Engineer: The target is the regulatory protein RecX from a Synergistaceae bacterium.

Target sequence: MSRKARLRETLAAHLSRWPKTVLEARRWLGKKGAEEQEAEEILAELEVAGFLDDPLYARLFVEGHSGWGPARLQQELRRRGISGPVAKEAIEESVDPRAAEELVREWRKNGVDDRRIASRLARRGFSSREAWKALNSSCPGAE

Starting binder: MKELIEAAEDEAEEELLKLFNENGEDSDDATDIMFIYTRKFRKLGLSPDEAFKRVKSTFKKAKEIYKARQ

The predicted pose of the binder on its target:
């Protein structure tokens, strides 16, 4: 079995347990000593075979991180090598516009003050506007 | 084949609930479980969109069950 064939089979087995984007798989091959042309051939073959699917990866990633705001989702998907348009489409398909409001409601129920809630929303990637809107839509006067 | 798909859905739900009970609902490991079961559905003949929809539904169900117990 050629070196290329061994690398392809090893990566395919790895992807069955450890999903990766095309970029992450390319980096994995680089760490294993694959040359650039060899790596691109392996990646193309694995894409055709369905082992690599960046749009599906992005959709699943967004669904698995429903407590994150759009900015954090887009930043993380970009870091992992997902193109801007693909990330945007996945985020628009799946992100619940009321996610921040639900977090505010839950944290208030558990006794977290609004100042700490705003900090938690910011760390999760919600904009200041999104945080303000969520805090005020669950605002005092509803008892 | 329908029974195999339902068994995989039940297995995925059980794995997600186990993860949530151990690590909470914000675990990055939930995404890995979703990827694994998406592949299982694909092997059972579902299209990418069908597999995604089933995994999404299972994830939401598990999350709702976990939240109801808190």
């Amino acid at each position: 079995m050629s070196r290329k064939a061994r690398l392809r089979e090893t990566l395919a087995a790895h992807l069955s347990r450890w999903p990766k984007t095309v970029l992450e798989a390319r980096r994995w091959l680089g760490k294993k000593g694959a040359e650039e042309q060899e790596a691109e051939e392996i990646l193309a073959e694995l894409e055709v075979a369905g082992f690599l699917d960046d749009p599906l990866y992005a959709r699943l990633f967004v669904e698995g991180h429903s407590g994150w705001g759009p900015a954090r989702l887009q930043q993380e998907l970009r870091r992992r090598g997902i193109s801007g348009p693909v990330a945007k489409e996945a985020i628009e398909e799946s992100v619940d516009p009321r996610a921040a409001e639900e977090l505010v409601r839950e944290w208030r129920k558990n006794g977290v003050d609004d100042r700490r809630i705003a900090s938690r929303l910011a760390r999760r990637g919600f904009s200041s506007r999104e945080a303000w809107k969520a805090l005020n839509s669950s605002c005092p006067g509803a008892e | 084949m329908k029974e195999l798909i339902e068994a995989a859905e039940d297995e995925a739900e059980e794995e997600l609930l186990k993860l949530f009970n151990e690590n909470g609902e914000d675990s990055d490991d939930a995404t890995d479980i979703m990827f694994i079961y998406t592949r299982k559905f694909r092997k059972l003949g579902l299209s990418p969109d069908e597999a995604f929809k089933r995994v999404k539904s299972t994830f939401k169900k598990a999350k709702e069950i976990y939240k109801a117990r808190q």

All structures and binding outcomes here are computed predictions, not measurements.

For the first trial, how would F59D change the interaction with the target?

Analyst: It is predicted to weaken it greatly. Phe59, on the binder's third helix, rests against the target's Glu63 and Gly64. Aspartate removes the ring and brings a negative charge toward that glutamate, which may be why no reliable bound arrangement emerges. The starting design remains the running best.

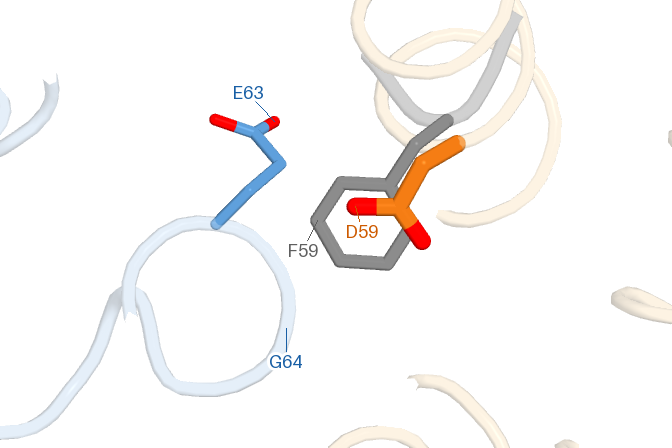
F59D beside target Glu63 and Gly64, with the old side chain gray, the new one orange and target residues blue. These views use one predicted model apiece and draw its polar contacts as dashes; the text goes by what most predictions agree on, which may be fewer bonds.

Engineer: Tell me plainly whether F52W helps or harms binding.

Analyst: It harms predicted binding badly. The binder's Phe52, also on helix 3, nestles among the target's Leu56, Arg59, Leu60 and Glu63. With tryptophan, the binder cannot be placed with confidence. Both residues are aromatic, so the larger ring probably doesn't fit the space. Phe52 stays.

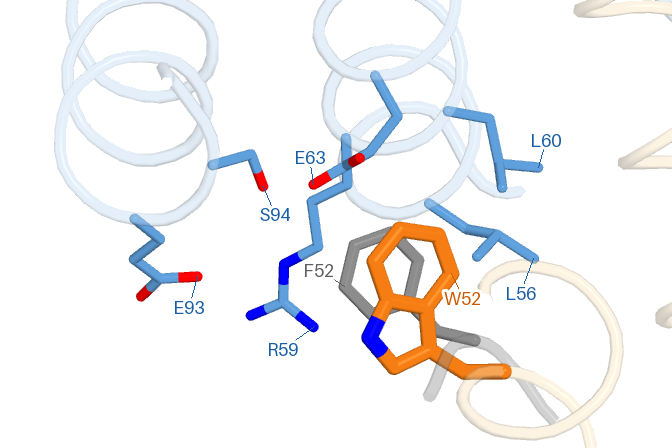
F52W among target Leu56, Arg59, Leu60 and Glu63.

Engineer: Hypothetically, would M34K+F52W make this binder worse at binding or better?

Analyst: Far worse, as modelled. Met34, on the binder's second helix, normally lies against the target's Leu60, which binder Phe52 also touches. The variant has no convincing docked position and is dropped. A charge beside leucine is plausibly unfavorable, but F52W is very damaging alone, so the effect of M34K is unknown.

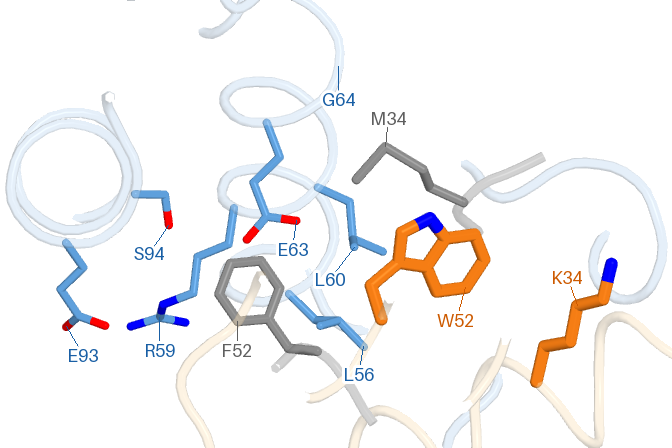
M34K+F52W with target Leu56, Arg59, Leu60, Glu63 and Gly64.

Engineer: Determine whether K60R retains, exceeds or falls short of the binding of the running best.

Analyst: It exceeds it in the prediction. Lys60, on binder helix 3, has no lasting target contact, whereas arginine forms a salt bridge with the target's Glu63. The binder's Lys56 loses its own bridge to that residue. Arginine's broad, flat charged group may make the better partner from this position. K60R joins the running best.

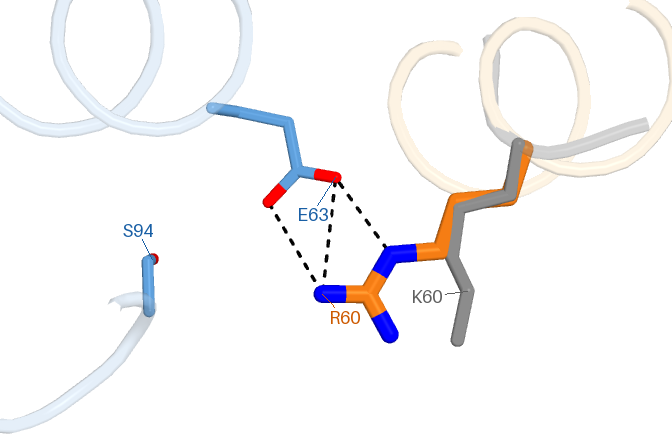
K60R with target Glu63 and Ser94.

Engineer: How would D26E+T31V change the interaction?

Analyst: It likely wouldn't change predicted binding. In a binder loop, Glu26 keeps the salt bridge that Asp26 makes with the target's Arg124. On helix 2, Thr31 touches the target's His65, while valine instead meets its Leu60, Phe61 and Gly64. The contacts become more hydrophobic, yet the pair brings no net gain and isn't kept.

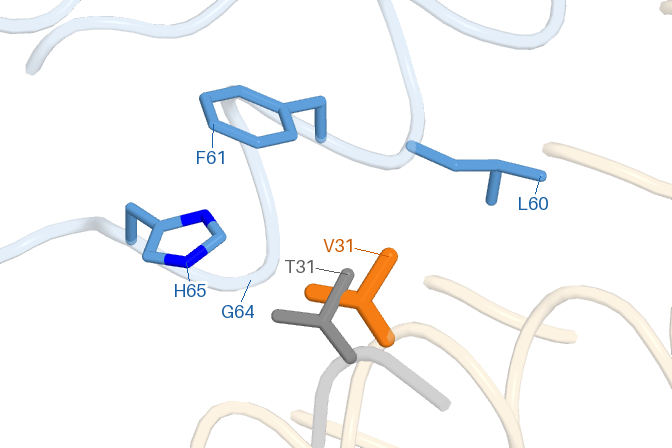
T31V with target Leu60, Phe61, Gly64 and His65.

Engineer: Plainly, does K56Y help or harm?

Analyst: It is expected to harm binding severely. Even without its salt bridge, Lys56 on binder helix 3 lies against the target's Glu63. Tyrosine leaves the complex without a dependable arrangement, suggesting that a bulky neutral ring cannot replace a flexible positive chain beside this acid. The edit is discarded.

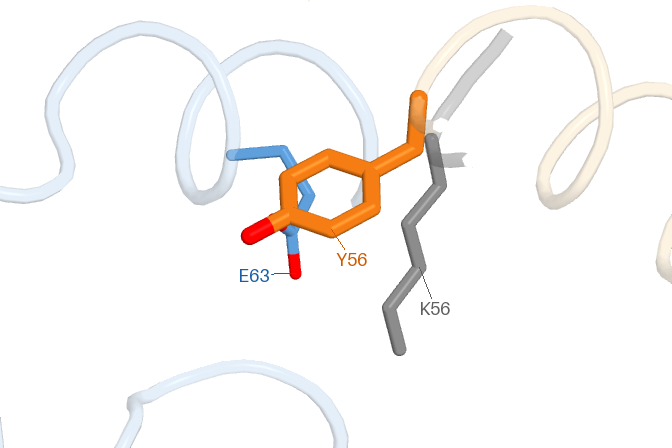
K56Y beside target Glu63.

Engineer: Would T31Y make the binder worse or better?

Analyst: Worse, by the prediction. Tyrosine keeps Thr31's contact with the target's His65 and adds its Phe61, while binder Met34 picks up target Leu60. Those gains don't explain the decline, though a large ring may sit awkwardly where threonine and valine fit. Thr31 stays.

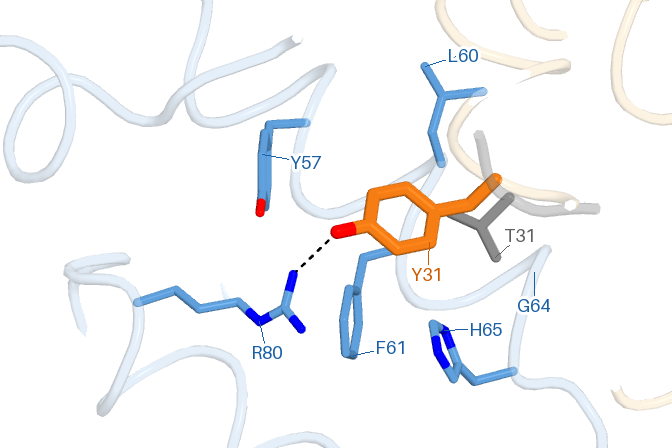
T31Y with target Tyr57, Leu60, Phe61 and His65.

Engineer: Does T38K retain, exceed or fall short of the running best's binding?

Analyst: It is predicted to fall far short. Thr38, on binder helix 2, sits against the target's Leu56 and Leu60, and with lysine no trustworthy binding mode appears. The likely cost is pressing a charge onto a hydrophobic surface that cannot compensate for the water it sheds. The running best is unchanged.

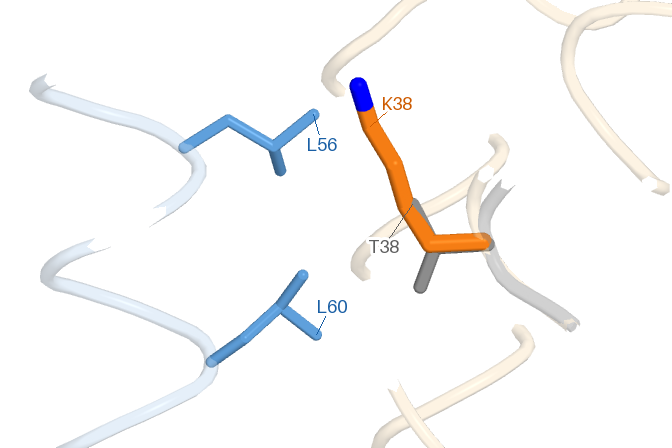
T38K laid onto the earlier design's pose, beside target Leu56 and Leu60.

Engineer: What would K56R+E64R do to the interaction?

Analyst: It would strengthen it, as computed. Both sit on binder helix 3. Arg56 stays against the target's Glu63, preserving the positive charge there, and binder position 64 has no steady partner before or after. The one new contact puts binder Asp49 near the like-charged target Glu93, which hardly explains a gain. A more positive helix may suit this acidic region, but neither edit can take the credit alone. Both are carried forward.

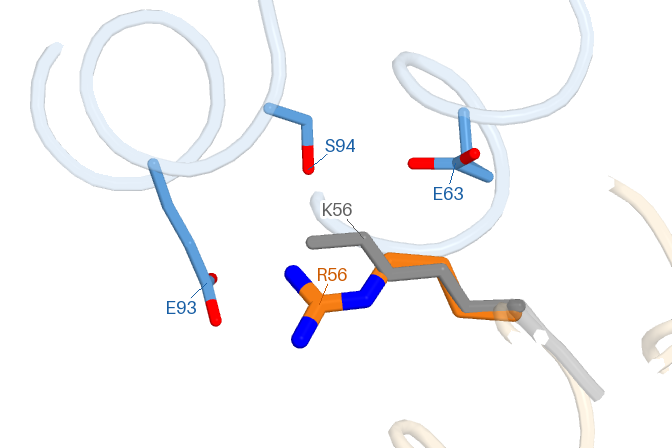
K56R with target Glu63, Glu93 and Ser94.

Engineer: Tell me whether T38H helps or harms.

Analyst: It helps predicted binding. Histidine keeps threonine's contact with the target's Leu56, gives up Leu60, and the binder shifts. Binder Asp28 gains a salt bridge to target Arg80, and binder Thr31 gains contact with target Tyr57 and Leu60. Meanwhile, binder Met34 leaves target Glu63, and binder Asp49 loses both its bridge to target Arg59 and its closeness to target Glu93.

Unlike lysine, histidine is mostly neutral, which may let it lie against leucine. The benefit could come from the overall reseating as much as from the ring. This becomes the running best.

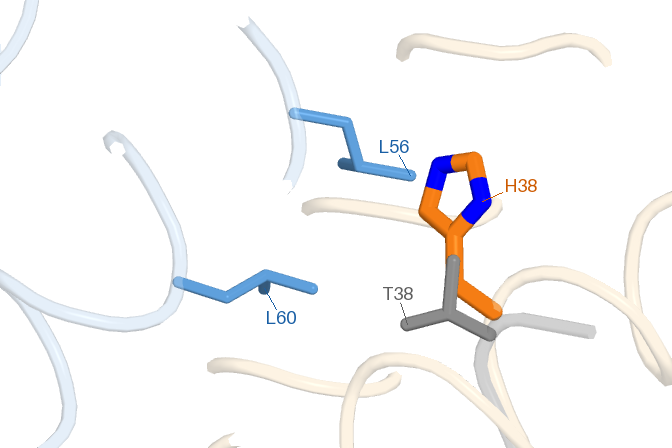
T38H beside target Leu56 and Leu60.

Engineer: Hypothetically, would T31V alone now make binding worse or better?

Analyst: Neither, as modelled. The binder's Thr31 now touches the target's Tyr57, Leu60 and Phe61, and valine retains Leu60 and Phe61. The side chains are similar in shape, so compact size seems to matter more than the hydroxyl. Threonine stays.

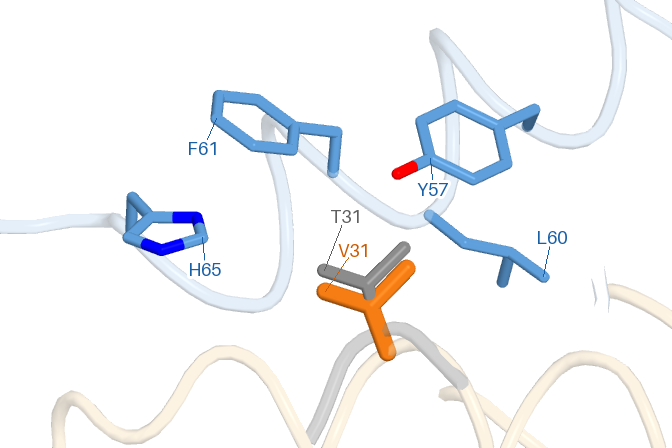
T31V with target Tyr57, Leu60, Phe61 and His65.

Engineer: Determine whether R39H retains, exceeds or falls short of the running best's binding.

Analyst: It is predicted to retain it. Arg39, on binder helix 2, hydrogen-bonds to the backbone of the target's Gly50 and leans on its Phe51. Histidine only grazes Gly50, so those interactions apparently contribute little. The edit isn't adopted.

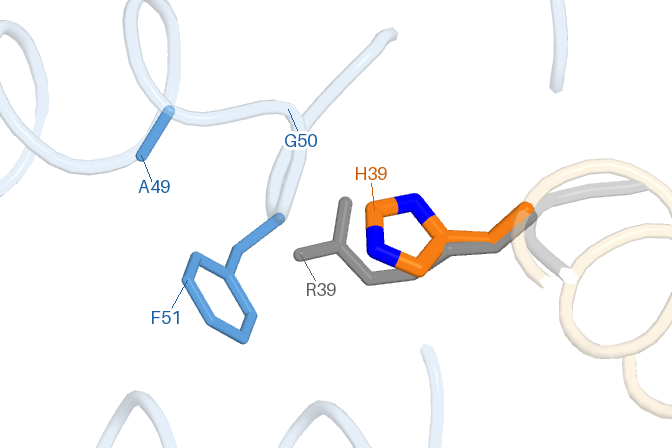
R39H with target Ala49, Gly50 and Phe51.

Engineer: How would E25T change the interaction?

Analyst: Little change is expected. Either residue at this binder loop position just brushes the target's Gly64. Nearby, binder Asp26 gains contact with target His65 and a hydrogen bond to the backbone of target Gly67, and binder Ser27 bonds backbone to backbone with target Gly64. Binder Thr31 loses target Tyr57. The rearrangement yields no net advantage, so Glu25 stays.

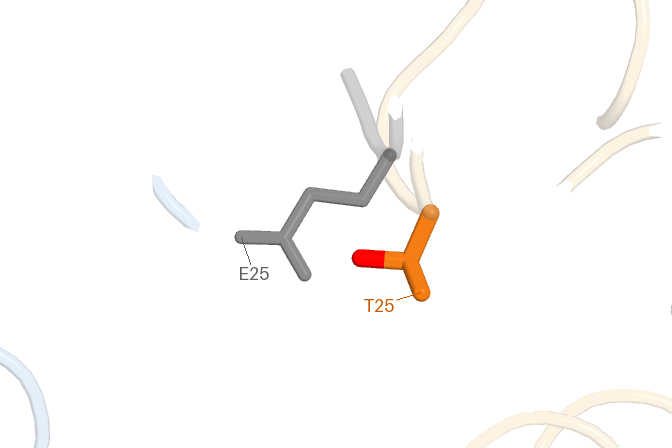
E25T, with no target residue close enough to be drawn.

Engineer: Does K67H help or harm binding?

Analyst: Neither, really, in the prediction. Position 67 on binder helix 3 has no persistent target contact with either side chain. The binder's Lys63 loses its hydrogen bond to the target's Ser66, which suggests that bond is dispensable. Lys67 is kept.

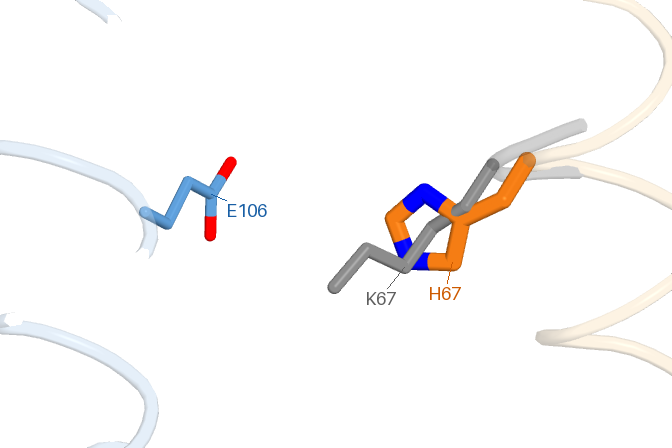
K67H with target Glu106.

Engineer: Would T58V make this a worse binder or a better one?

Analyst: Neither better nor worse, as computed. Position 58 on binder helix 3 doesn't steadily engage the target as threonine or valine, so exchanging a hydroxyl for a methyl probably goes unnoticed at the interface. The edit is left out.

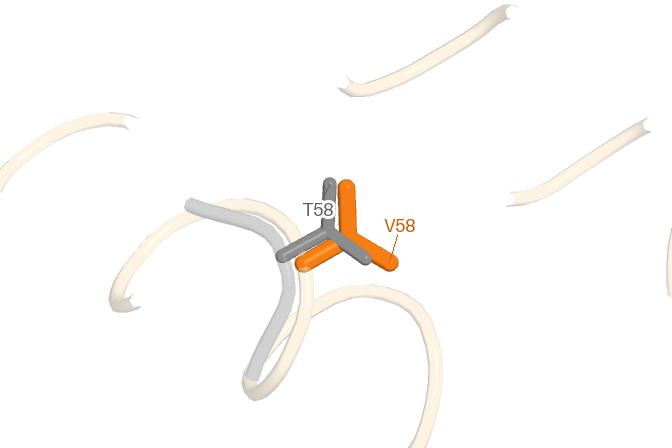
T58V, with no target residue near enough to show.

Engineer: Does F35Y retain, exceed or fall short of the running best's binding?

Analyst: It retains the predicted binding. Phe35, on binder helix 2, lies among the target's Pro19, Asp53, Leu56, Tyr57 and Leu60. Tyrosine preserves most of that packing and hydrogen-bonds to the target backbone at Phe51 and Asp53. Those bonds may only repay the cost of taking the hydroxyl out of water. Phe35 stays.

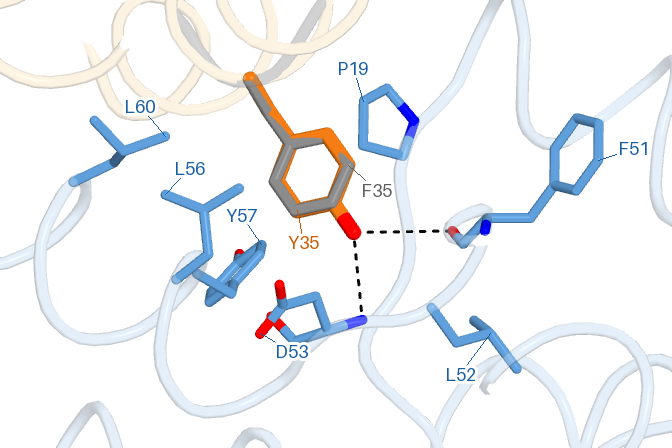
F35Y among target Pro19, Phe51, Asp53, Leu56, Tyr57 and Leu60.

Engineer: Which design is best overall?

Analyst: The one carrying T38H+K56R+K60R+E64R. It is predicted to bind far better than the start, with a confidently modelled interface.

Final binder: MKELIEAAEDEAEEELLKLFNENGEDSDDATDIMFIYHRKFRKLGLSPDEAFKRVRSTFRKAKRIYKARQ

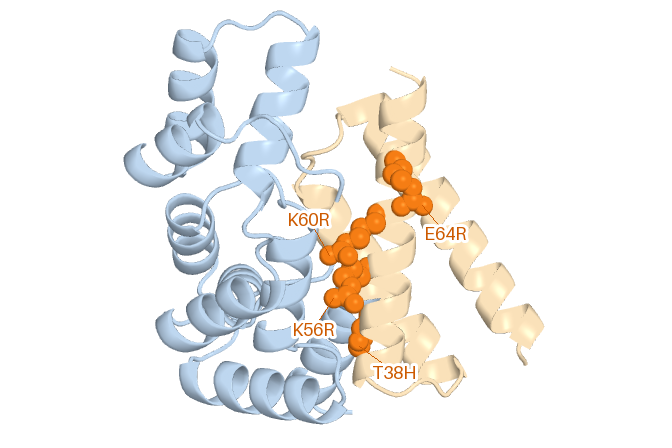
The final complex, with the target pale blue, the binder pale orange and side chains that differ from the start as orange spheres.

Engineer: What does this target want from a binder?

Analyst: The predictions favor uncharged, well-fitted side chains over the target's Leu56, Tyr57, Leu60 and Phe61. On the binder, that means compact threonine or valine at 31, phenylalanine or tyrosine at 35, histidine at 38 and phenylalanine at 52, with Met34 alongside.

Around the target's Glu63, they favor the binder's Phe59 together with positive side chains at 56 and 60, both arginine in the best design. Binder Asp28 adds polar links to the target's His65 and Arg80, though no trial tests it directly.

They disfavor larger rings at binder positions 31 and 52, lysine at 38, tyrosine at 56 and aspartate at 59. The edits tried at 25, 39, 58 and 67 make little difference, and extra contacts or hydrogen bonds alone don't ensure stronger predicted binding.